# Fitting an antibody to a Mesorhizobium helix-turn-helix protein

A glutamate sits in a loop of this target, between a pair of alanines and a pair of prolines. In the starting model, an antibody Fv surrounds it with a histidine, a tyrosine and arginines, while also reaching the neighboring helices. The target is a helix-turn-helix domain-containing protein from Mesorhizobium. Every structure and effect described here is a prediction, and none comes from a binding measurement.

Target sequence: MPDINATQRTRLLRLKDAIASLRGLNLDHLVSLLTIAADPGLSVNELAEKTNTPQASTSRYVAVLAGRYQTDAAEPPIALVTQEISADDPRRRALYLTPEGHQAIMAIINVDEPTSGTEGEAA

Starting antibody: VH: EVQLQQSGAEIVRSGASVKLSCAASGFTINFQYIHWVKQRPEQGLEWIGWIFPVNGKTAYAPKFQGKATMTADTSSNTAYLQLSRLTSEDTAVYFCNGRGRIAGLLSEDYWGQGTTLTVSS VL: DVLMTQTPLSLPVSLGDQASISCRSSQSLLHSDGYTYLEWYLQKPGQSPKLLIYKGSYLASGVPDRFSGSGSGTDFTLKISRVEAEDLGVYYCFQTLHLPITFGGGTKLEIK

Backbone model:
Amino acid sequence: MPDINATQRTRLLRLKDAIASLRGLNLDHLVSLLTIAADPGLSVNELAEKTNTPQASTSRYVAVLAGRYQTDAAEPPIALVTQEISADDPRRRALYLTPEGHQAIMAIINVDEPTSGTEGEAA
Amino acid sequence: EVQLQQSGAEIVRSGASVKLSCAASGFTINFQYIHWVKQRPEQGLEWIGWIFPVNGKTAYAPKFQGKATMTADTSSNTAYLQLSRLTSEDTAVYFCNGRGRIAGLLSEDYWGQGTTLTVSS
Amino acid sequence: DVLMTQTPLSLPVSLGDQASISCRSSQSLLHSDGYTYLEWYLQKPGQSPKLLIYKGSYLASGVPDRFSGSGSGTDFTLKISRVEAEDLGVYYCFQTLHLPITFGGGTKLEIK
Repeated sequence: MPDINATQRTRLLRLKDAIASLRGLNLDHLVSLLTIAADPGLSVNELAEKTNTPQASTSRYVAVLAGRYQTDAAEPPIALVTQEISADDPRRRALYLTPEGHQAIMAIINVDEPTSGTEGEAA
Repeated sequence: EVQLQQSGAEIVRSGASVKLSCAASGFTINFQYIHWVKQRPEQGLEWIGWIFPVNGKTAYAPKFQGKATMTADTSSNTAYLQLSRLTSEDTAVYFCNGRGRIAGLLSEDYWGQGTTLTVSS
Repeated sequence: DVLMTQTPLSLPVSLGDQASISCRSSQSLLHSDGYTYLEWYLQKPGQSPKLLIYKGSYLASGVPDRFSGSGSGTDFTLKISRVEAEDLGVYYCFQTLHLPITFGGGTKLEIK
């Protein structure tokens, strides 16, 4: 049998559900999202440094998280981050979560709380 | 094991309102477009609208403006369709459909089993 | 509104035949992102619709490769290379580029 106890199993299943709600993102997108959540106000260059990732790659991950490569079709993309001109430096663009990004992060970090509508969930 | 489970069949008097439900299991509805689709006997599919539960944004087909109201409760993982001022034209099967749209990929498409609504005089 | 016109309305076939169903949109479904926002669904009697083809030509998970989708900005075709009994039902095209989202009127695939 696995070394994971019943409490740990429940946490794992809730974490899996929270991450599964973000299907379409790869691991690098998720690392970037979590890093922005932990340290709001980073520039893209600063995010690249913190994630040890090339700036060009980091810029692409931010563009995906911001909904820029997705279209404005009848089901528009949802932005999880936004890039705003910094109040401290008008030449600097700072990264923040959108309200939707905040909800995604809270689902991930609050895995100890029961999720509504997951009736019949195995423990 | 992703599932959309819709509420049971309804028989409702003309002029009343009804609220149909669509409960998800195996995923959270937060980042899904939840569509509602109407099908009358021997007729095709009609798009009613969608709701995006995480922010509550909606879009409605013009013919359903004022007739349909879509809501979602993320805490119960359930989407709702309310139909008002019912007439015989509202007698139909109503489907919910969940579609993911993060990063523009469509790899998952889930349909509820349908709810039959009968409007009696 | 984007008008979605399907032809034929009814397509009688024998098992093993090739079948071809057409869908035409009144506006282009090709977006500047390079994707075609056209889907094909099959609805069998008493069931909910099932996705067959998305983005014009991509096969949905679990759909046999005897199904294929093709087309250009306004003209689309669903082909079934060898019709089987499980393929019978009503086929719908569905556009998701323009609001309101619209379906084609359906094509019934049935035995001669």

Antibody residues carry H: for the heavy chain or L: for the light chain and are numbered sequentially along each chain. Target residues, such as that glutamate, E75, have no prefix. Each design is built on and compared with the working design, the best one so far.

## H:P53A

H:P53 lies in CDR-H2 and makes no steady contact with the target. Replacing it with alanine is predicted to be neutral, so the starting antibody remains the working design.

The alanine makes no steady contact either, and L:L97 stops packing against A73. The loop apparently does not need proline's rigidity here.

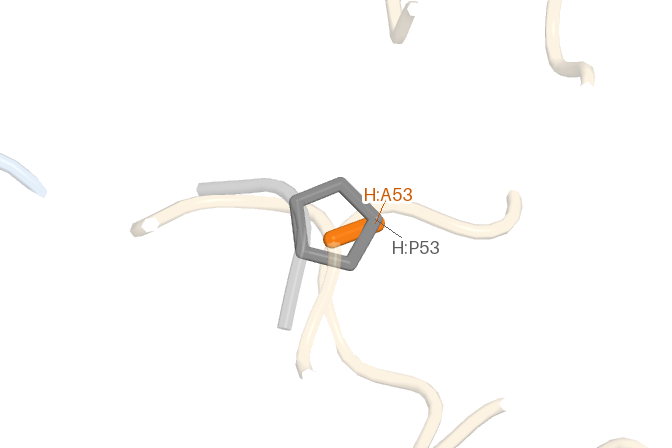
The site of H:P53A, with the old side chain in gray and the new one in orange; target residues, blue in these close-ups, are too distant to appear here. Each close-up shows one of several predicted models, with close polar atoms joined by dashes; the text counts only contacts that most of the models share.

## H:Y33V and L:Y37E

H:Y33, in CDR-H1, packs against E75 and P76 and hydrogen-bonds to the P76 backbone. L:Y37, in CDR-L1, rests on A73. With valine and glutamate in their places, predicted affinity decreases, and the pair is dropped.

The model finds no reliable binding pose, so the new contacts are unknown. Valine lacks tyrosine's reach and hydroxyl, and glutamate could bring negative charge near D72 and E75. Either might be responsible.

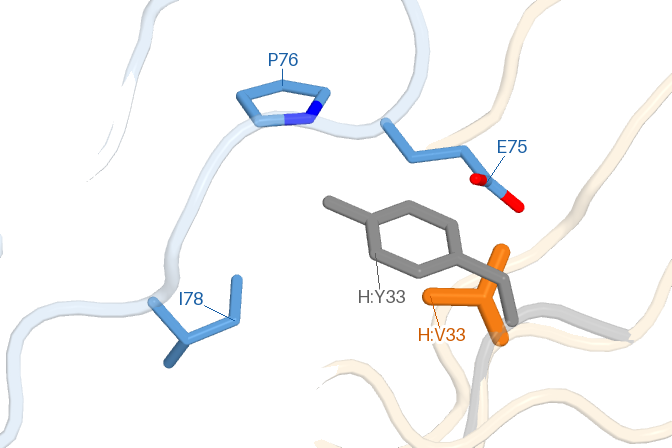
H:Y33V, laid onto the earlier design's pose, with target residues E75, P76 and I78.

## H:F31V and L:L99P

H:F31, in CDR-H1, lies against S21, L22, L80 and A104, a mostly nonpolar patch. L:L99, in CDR-L3, packs on A74. Together, the substitutions are expected to enhance affinity greatly, and this becomes the working design.

The pose shifts. H:V31 packs against E100, while L:P99 only grazes A74. CDR-H1 gains a hold on the target helix: H:F27 packs on A20, H:T28 forms a backbone-to-backbone hydrogen bond with D17, and H:Q32 bonds to the S21 backbone. Meanwhile H:R99 and H:R101 stop packing on E75, and H:V54 leaves E100. A smaller residue at H:31 may let the loop settle closer to the helix, though the proline could also contribute.

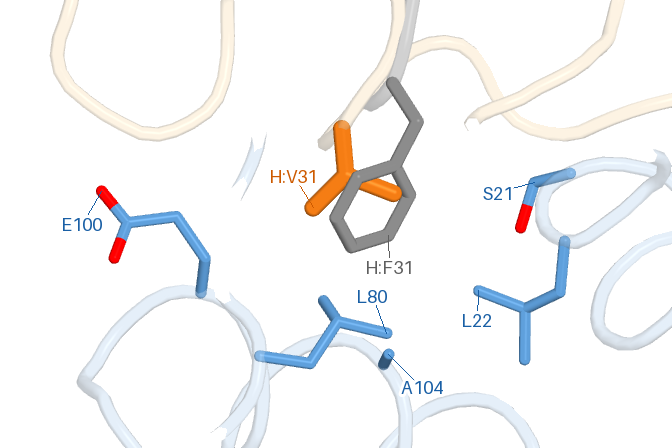
H:F31V with target residues S21, L22, L80, E100 and A104.

## H:V31F and L:I101V

This design returns phenylalanine to H:31, where valine touches E100, and shortens L:I101, a CDR-L3 residue that packs on A74. The combination is predicted to be deleterious and is not kept.

The phenylalanine reaches L22, L80, E100 and A104, while L:V101 hardly meets A74. H:T28 gains a bond to the D17 backbone, but H:Q32 loses its bond to S21, H:I102 loses its backbone bond to Y69, and H:F52 comes off E100. This fits the idea that a ring at H:31 fills its own patch at its neighbors' expense, although the light-chain substitution may share the blame.

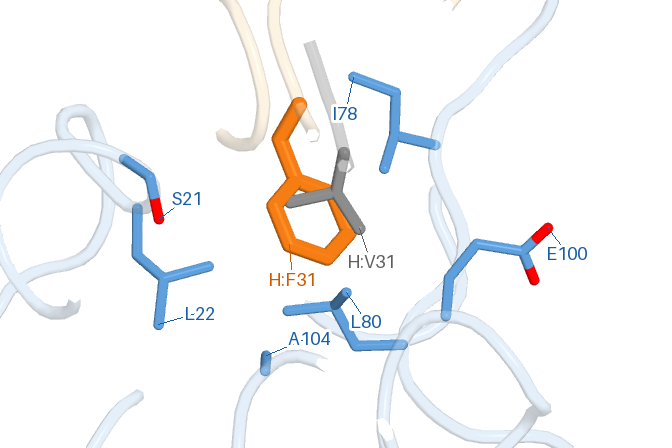
H:V31F among target residues S21, L22, I78, L80, E100 and A104.

## H:H35N and H:N55R

H:H35, in CDR-H1, both packs against E75 and hydrogen-bonds to it. H:N55, in CDR-H2, only brushes E100. Changing both is expected to reduce affinity, so the working design stands.

H:N35 keeps the hydrogen bond without the packing. H:R55 lies against P99 and E100 and forms a salt bridge with the latter. However, the pose shifts: H:T28 trades its backbone bond to D17 for one to S21, and H:I102 and H:A103 lose Y69. The new charge pair apparently cannot make up for what is disturbed elsewhere.

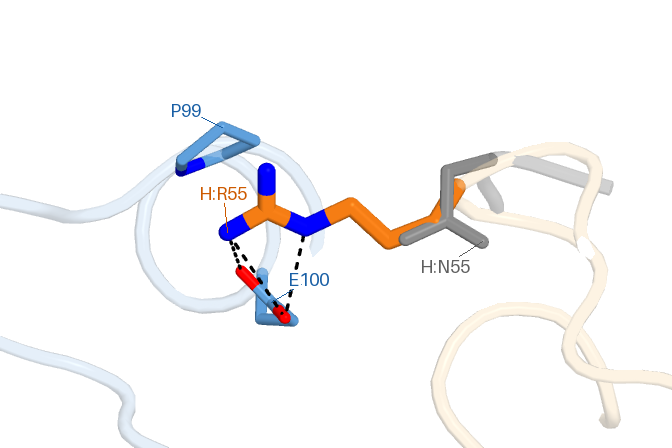
H:N55R with target residues P99 and E100.

## L:I101L

Here L:I101, which packs on A74, becomes its isomer leucine. Predicted affinity is essentially unchanged, and isoleucine stays.

Leucine packs on A74 too, while L:T96 loses contact with D72. The small alanine seems to accept either side-chain shape.

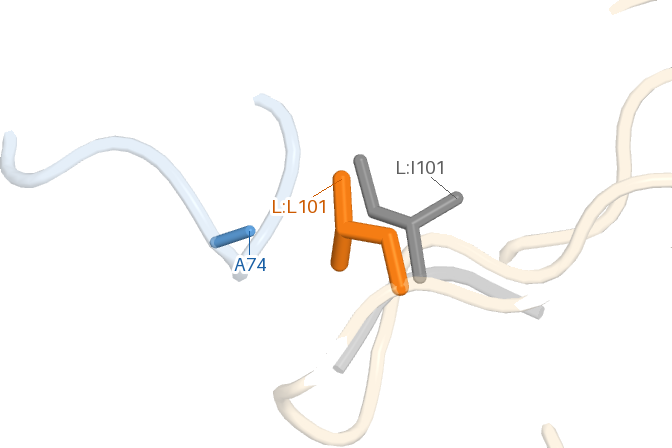
L:I101L beside target residue A74.

## H:Y33L and H:G100I

In the working design, H:Y33 packs on E75, P76 and I78 and bonds to the P76 backbone. H:G100, in CDR-H3, makes only glancing contact with A20 and R23. With leucine and isoleucine at these positions, predicted affinity decreases sharply, and both are discarded.

No trustworthy pose emerges. This also happens with H:Y33V, which suggests that an aliphatic residue cannot stand in for the tyrosine's ring and hydroxyl. Neither design isolates H:33, however, and beta-branched isoleucine could strain CDR-H3.

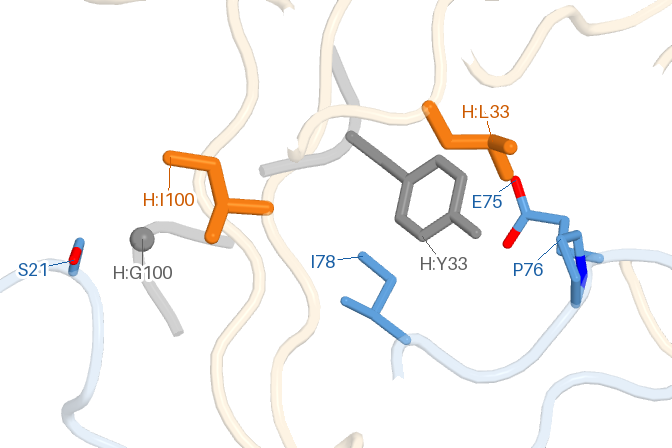
H:Y33L and H:G100I with target residues S21, E75, P76 and I78.

## H:R101N

H:R101, in CDR-H3, now packs against R23. Asparagine here is predicted to be strongly deleterious, so the arginine is retained.

H:N101 hydrogen-bonds to E75, and H:V54 regains E100. But H:I102 loses its backbone bonds to R23 and Y69, and H:R99 loses a salt bridge with D72. Because the substitution comes alone, the cost belongs to it. Arginine may help arrange CDR-H3, and its charge may suit the acidic target loop.

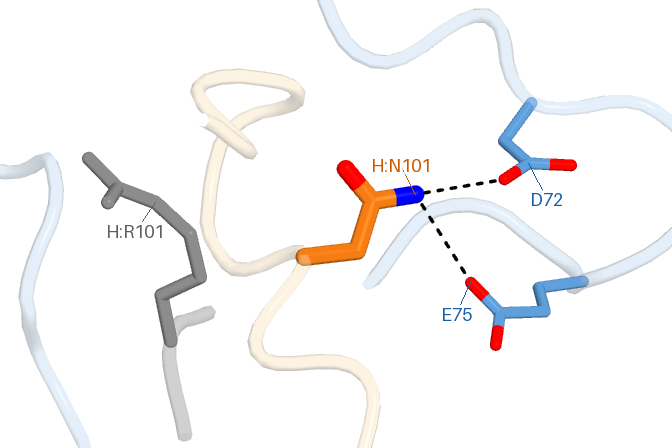
H:R101N, with the old binder laid onto the new pose, near target residues D72 and E75.

## H:T28Q and H:V54H

H:T28 bonds to D17 backbone to backbone, and H:V54 packs on Q103. Glutamine and histidine in their places are expected to reduce affinity substantially, and neither is adopted.

The model cannot place this antibody with confidence. Both new side chains are larger and might crowd the helices they face, but there are no dependable contacts to test that idea.

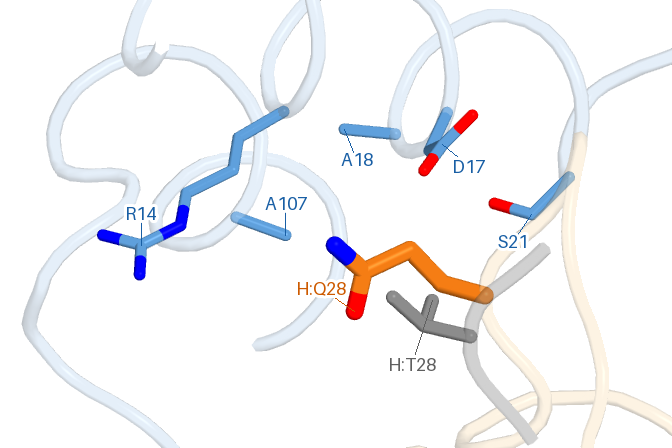
H:T28Q with target residues R14, D17, A18, S21 and A107.

## H:G100L

H:G100, just within reach of A20 and R23, now changes to leucine on its own. Predicted affinity increases, making this the working design.

The leucine touches those residues just as lightly, so contacts do not explain the gain. Replacing glycine may stiffen CDR-H3 in a useful shape. The position evidently has room for a side chain, which adds suspicion to H:Y33L in the earlier pairing, though isoleucine need not behave like leucine.

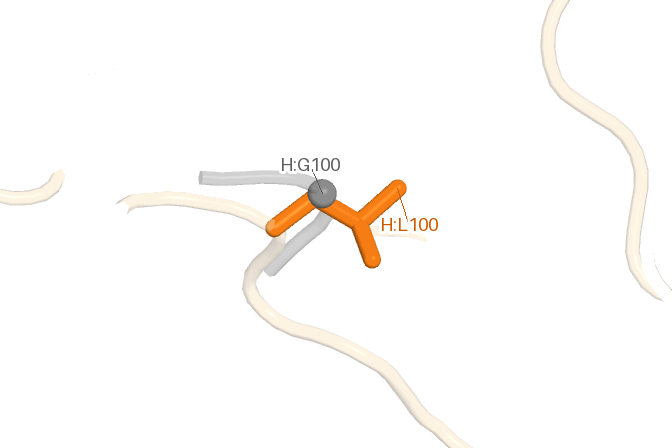
H:G100L, with no target residue close enough to be drawn.

## H:I29L and H:P53A

Neither H:I29, in CDR-H1, nor H:P53 steadily touches the target. The two substitutions together are predicted to be beneficial, and both join the working design.

The new residues also stay clear of the target, but neighboring H:N30 gains a hydrogen bond to S21, perhaps through a small adjustment of CDR-H1. H:P53A alone is predicted to be neutral in the starting antibody, which hints at H:I29L, but the background differs and the credit remains shared.

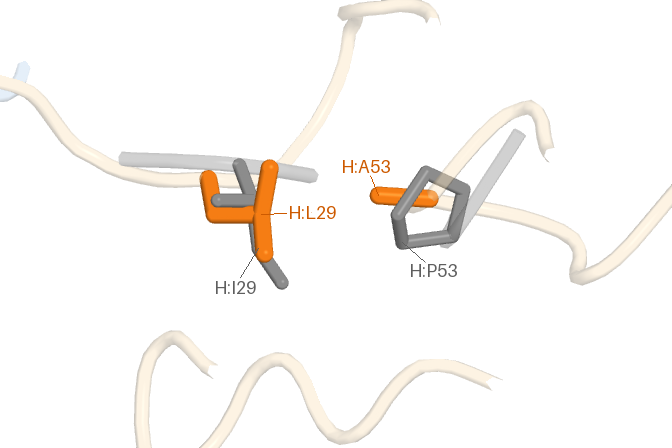
H:I29L and H:P53A, with no target residue near enough to show.

## H:R101N and L:P99L

H:R101 now only skims R23, G24 and I78, and L:P99 skims A74. Introducing asparagine and restoring leucine brings a large decrease in predicted affinity. The working design is unchanged.

H:N101 makes faint contact with Q70, D72 and E75. L:L99 packs on A74, L:Y37 reaches T71, and H:R99 forms a salt bridge with D72. Against that, H:I102 loses its backbone bond to R23, H:Q32 stops packing on S21, and H:N55 loses a hydrogen bond to E100. Losing the arginine may be explanation enough, so this says little about the proline.

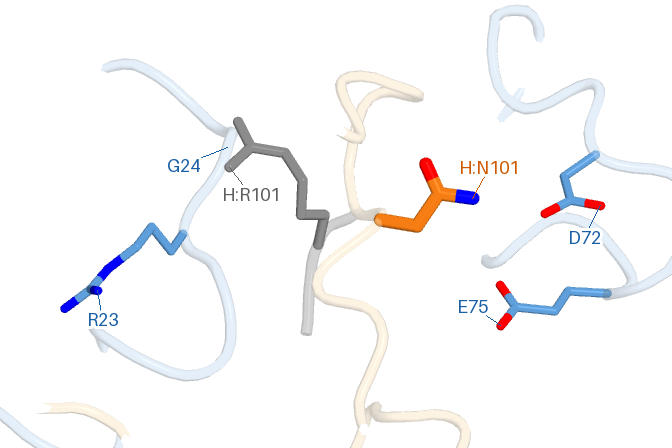
H:R101N with target residues R23, G24, D72 and E75.

## H:R101N and L:I101L

The same lightly touching arginine becomes asparagine, this time alongside leucine at L:I101, which no longer has a steady target contact. The pair is expected to reduce affinity and is set aside.

H:N101 barely reaches R23 and G24. L:L101 packs on A74 and H:E108 forms a salt bridge with R23, but H:A103 loses Y69. Given the earlier single substitutions, H:R101N is the likelier cause, although these contacts do not clearly show why.

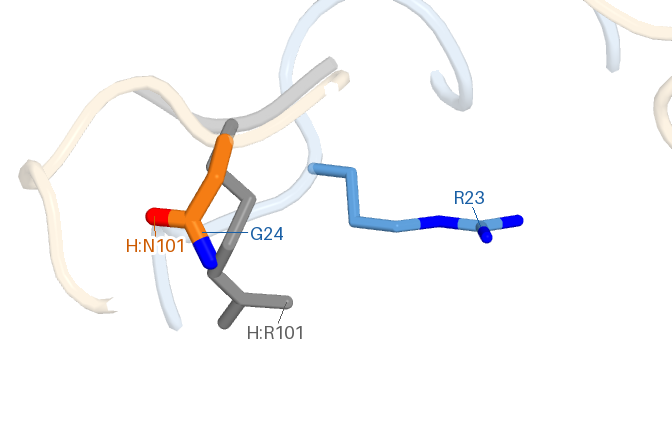
H:R101N beside target residues R23 and G24.

## H:F52Y and H:R101W

H:F52, in CDR-H2, packs on I78 and E100, while H:R101 lies loosely by R23, G24 and I78. Tyrosine and tryptophan here are predicted to be highly deleterious and are not carried forward.

H:Y52 keeps the same partners. H:W101 packs on T71 and D72 and hydrogen-bonds to E75, while H:R99 gains D72 and H:L100 gains R23. Yet H:T28 loses its bonds to D17 and A18, and H:N30 its bond to S21. Engaging the loop may pull the antibody off the helix, though the added hydroxyl at H:52 could also matter.

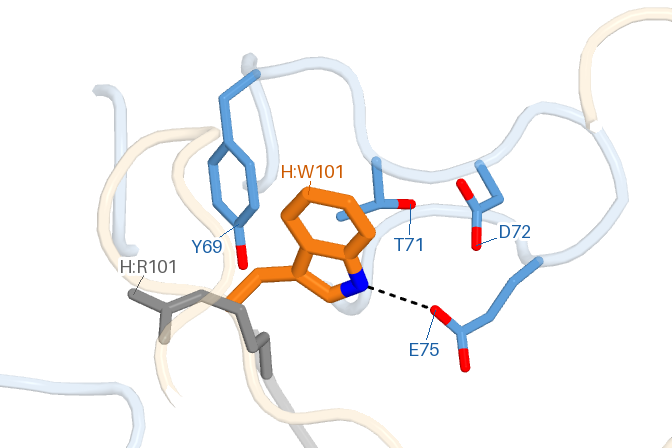
H:R101W, with the old binder laid onto the new pose, among target residues Y69, T71, D72 and E75.

## What this target wants

The best design combines H:I29L, H:F31V, H:P53A, H:G100L and L:L99P. Its modelled interface is confident, and its predicted affinity is far higher than that of the starting antibody.

Final antibody: VH: EVQLQQSGAEIVRSGASVKLSCAASGFTLNVQYIHWVKQRPEQGLEWIGWIFAVNGKTAYAPKFQGKATMTADTSSNTAYLQLSRLTSEDTAVYFCNGRLRIAGLLSEDYWGQGTTLTVSS VL: DVLMTQTPLSLPVSLGDQASISCRSSQSLLHSDGYTYLEWYLQKPGQSPKLLIYKGSYLASGVPDRFSGSGSGTDFTLKISRVEAEDLGVYYCFQTLHPPITFGGGTKLEIK

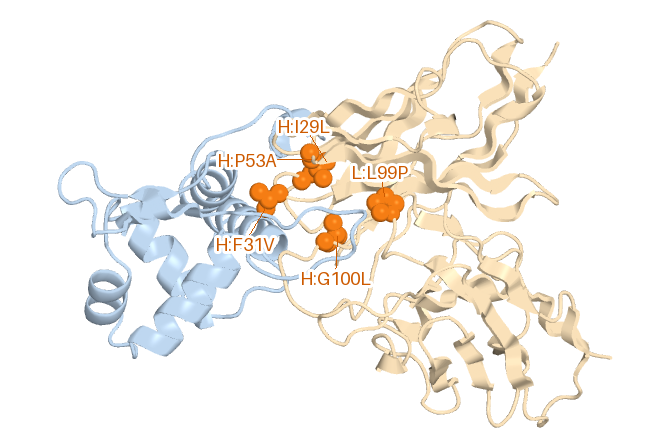
The final complex, with the target in pale blue, the antibody in pale orange and the side chains that differ from the start as orange spheres.

The heavy chain carries nearly all of this interface. Around E75, P76 and I78, the predictions favor rings that can pack and hydrogen-bond, H:Y33 and H:H35, supported by aromatic H:W50 and H:F52. Along the helix from D17 to S21, they favor a close-fitting CDR-H1, with H:F27 packing on A20 and polar H:T28, H:N30 and H:Q32 making hydrogen bonds. Compact valines at H:31 and H:54 meet E100 and Q103, and H:N55 bonds to E100.

In CDR-H3, hydrophobic H:I102 covers L22, L25 and I78 while its backbone bonds to R23 and Y69. The predictions prefer leucine to glycine at H:100, and arginine at H:101 despite its sparse contacts. They discourage asparagine there and, less certainly because these come in pairs, tryptophan at H:101, a ring at H:31, aliphatic residues at H:33 and larger ones at H:28 and H:54. Above all, they argue against gaining a local contact at the cost of the hydrogen bonds that hold CDR-H1 and CDR-H3 to the target.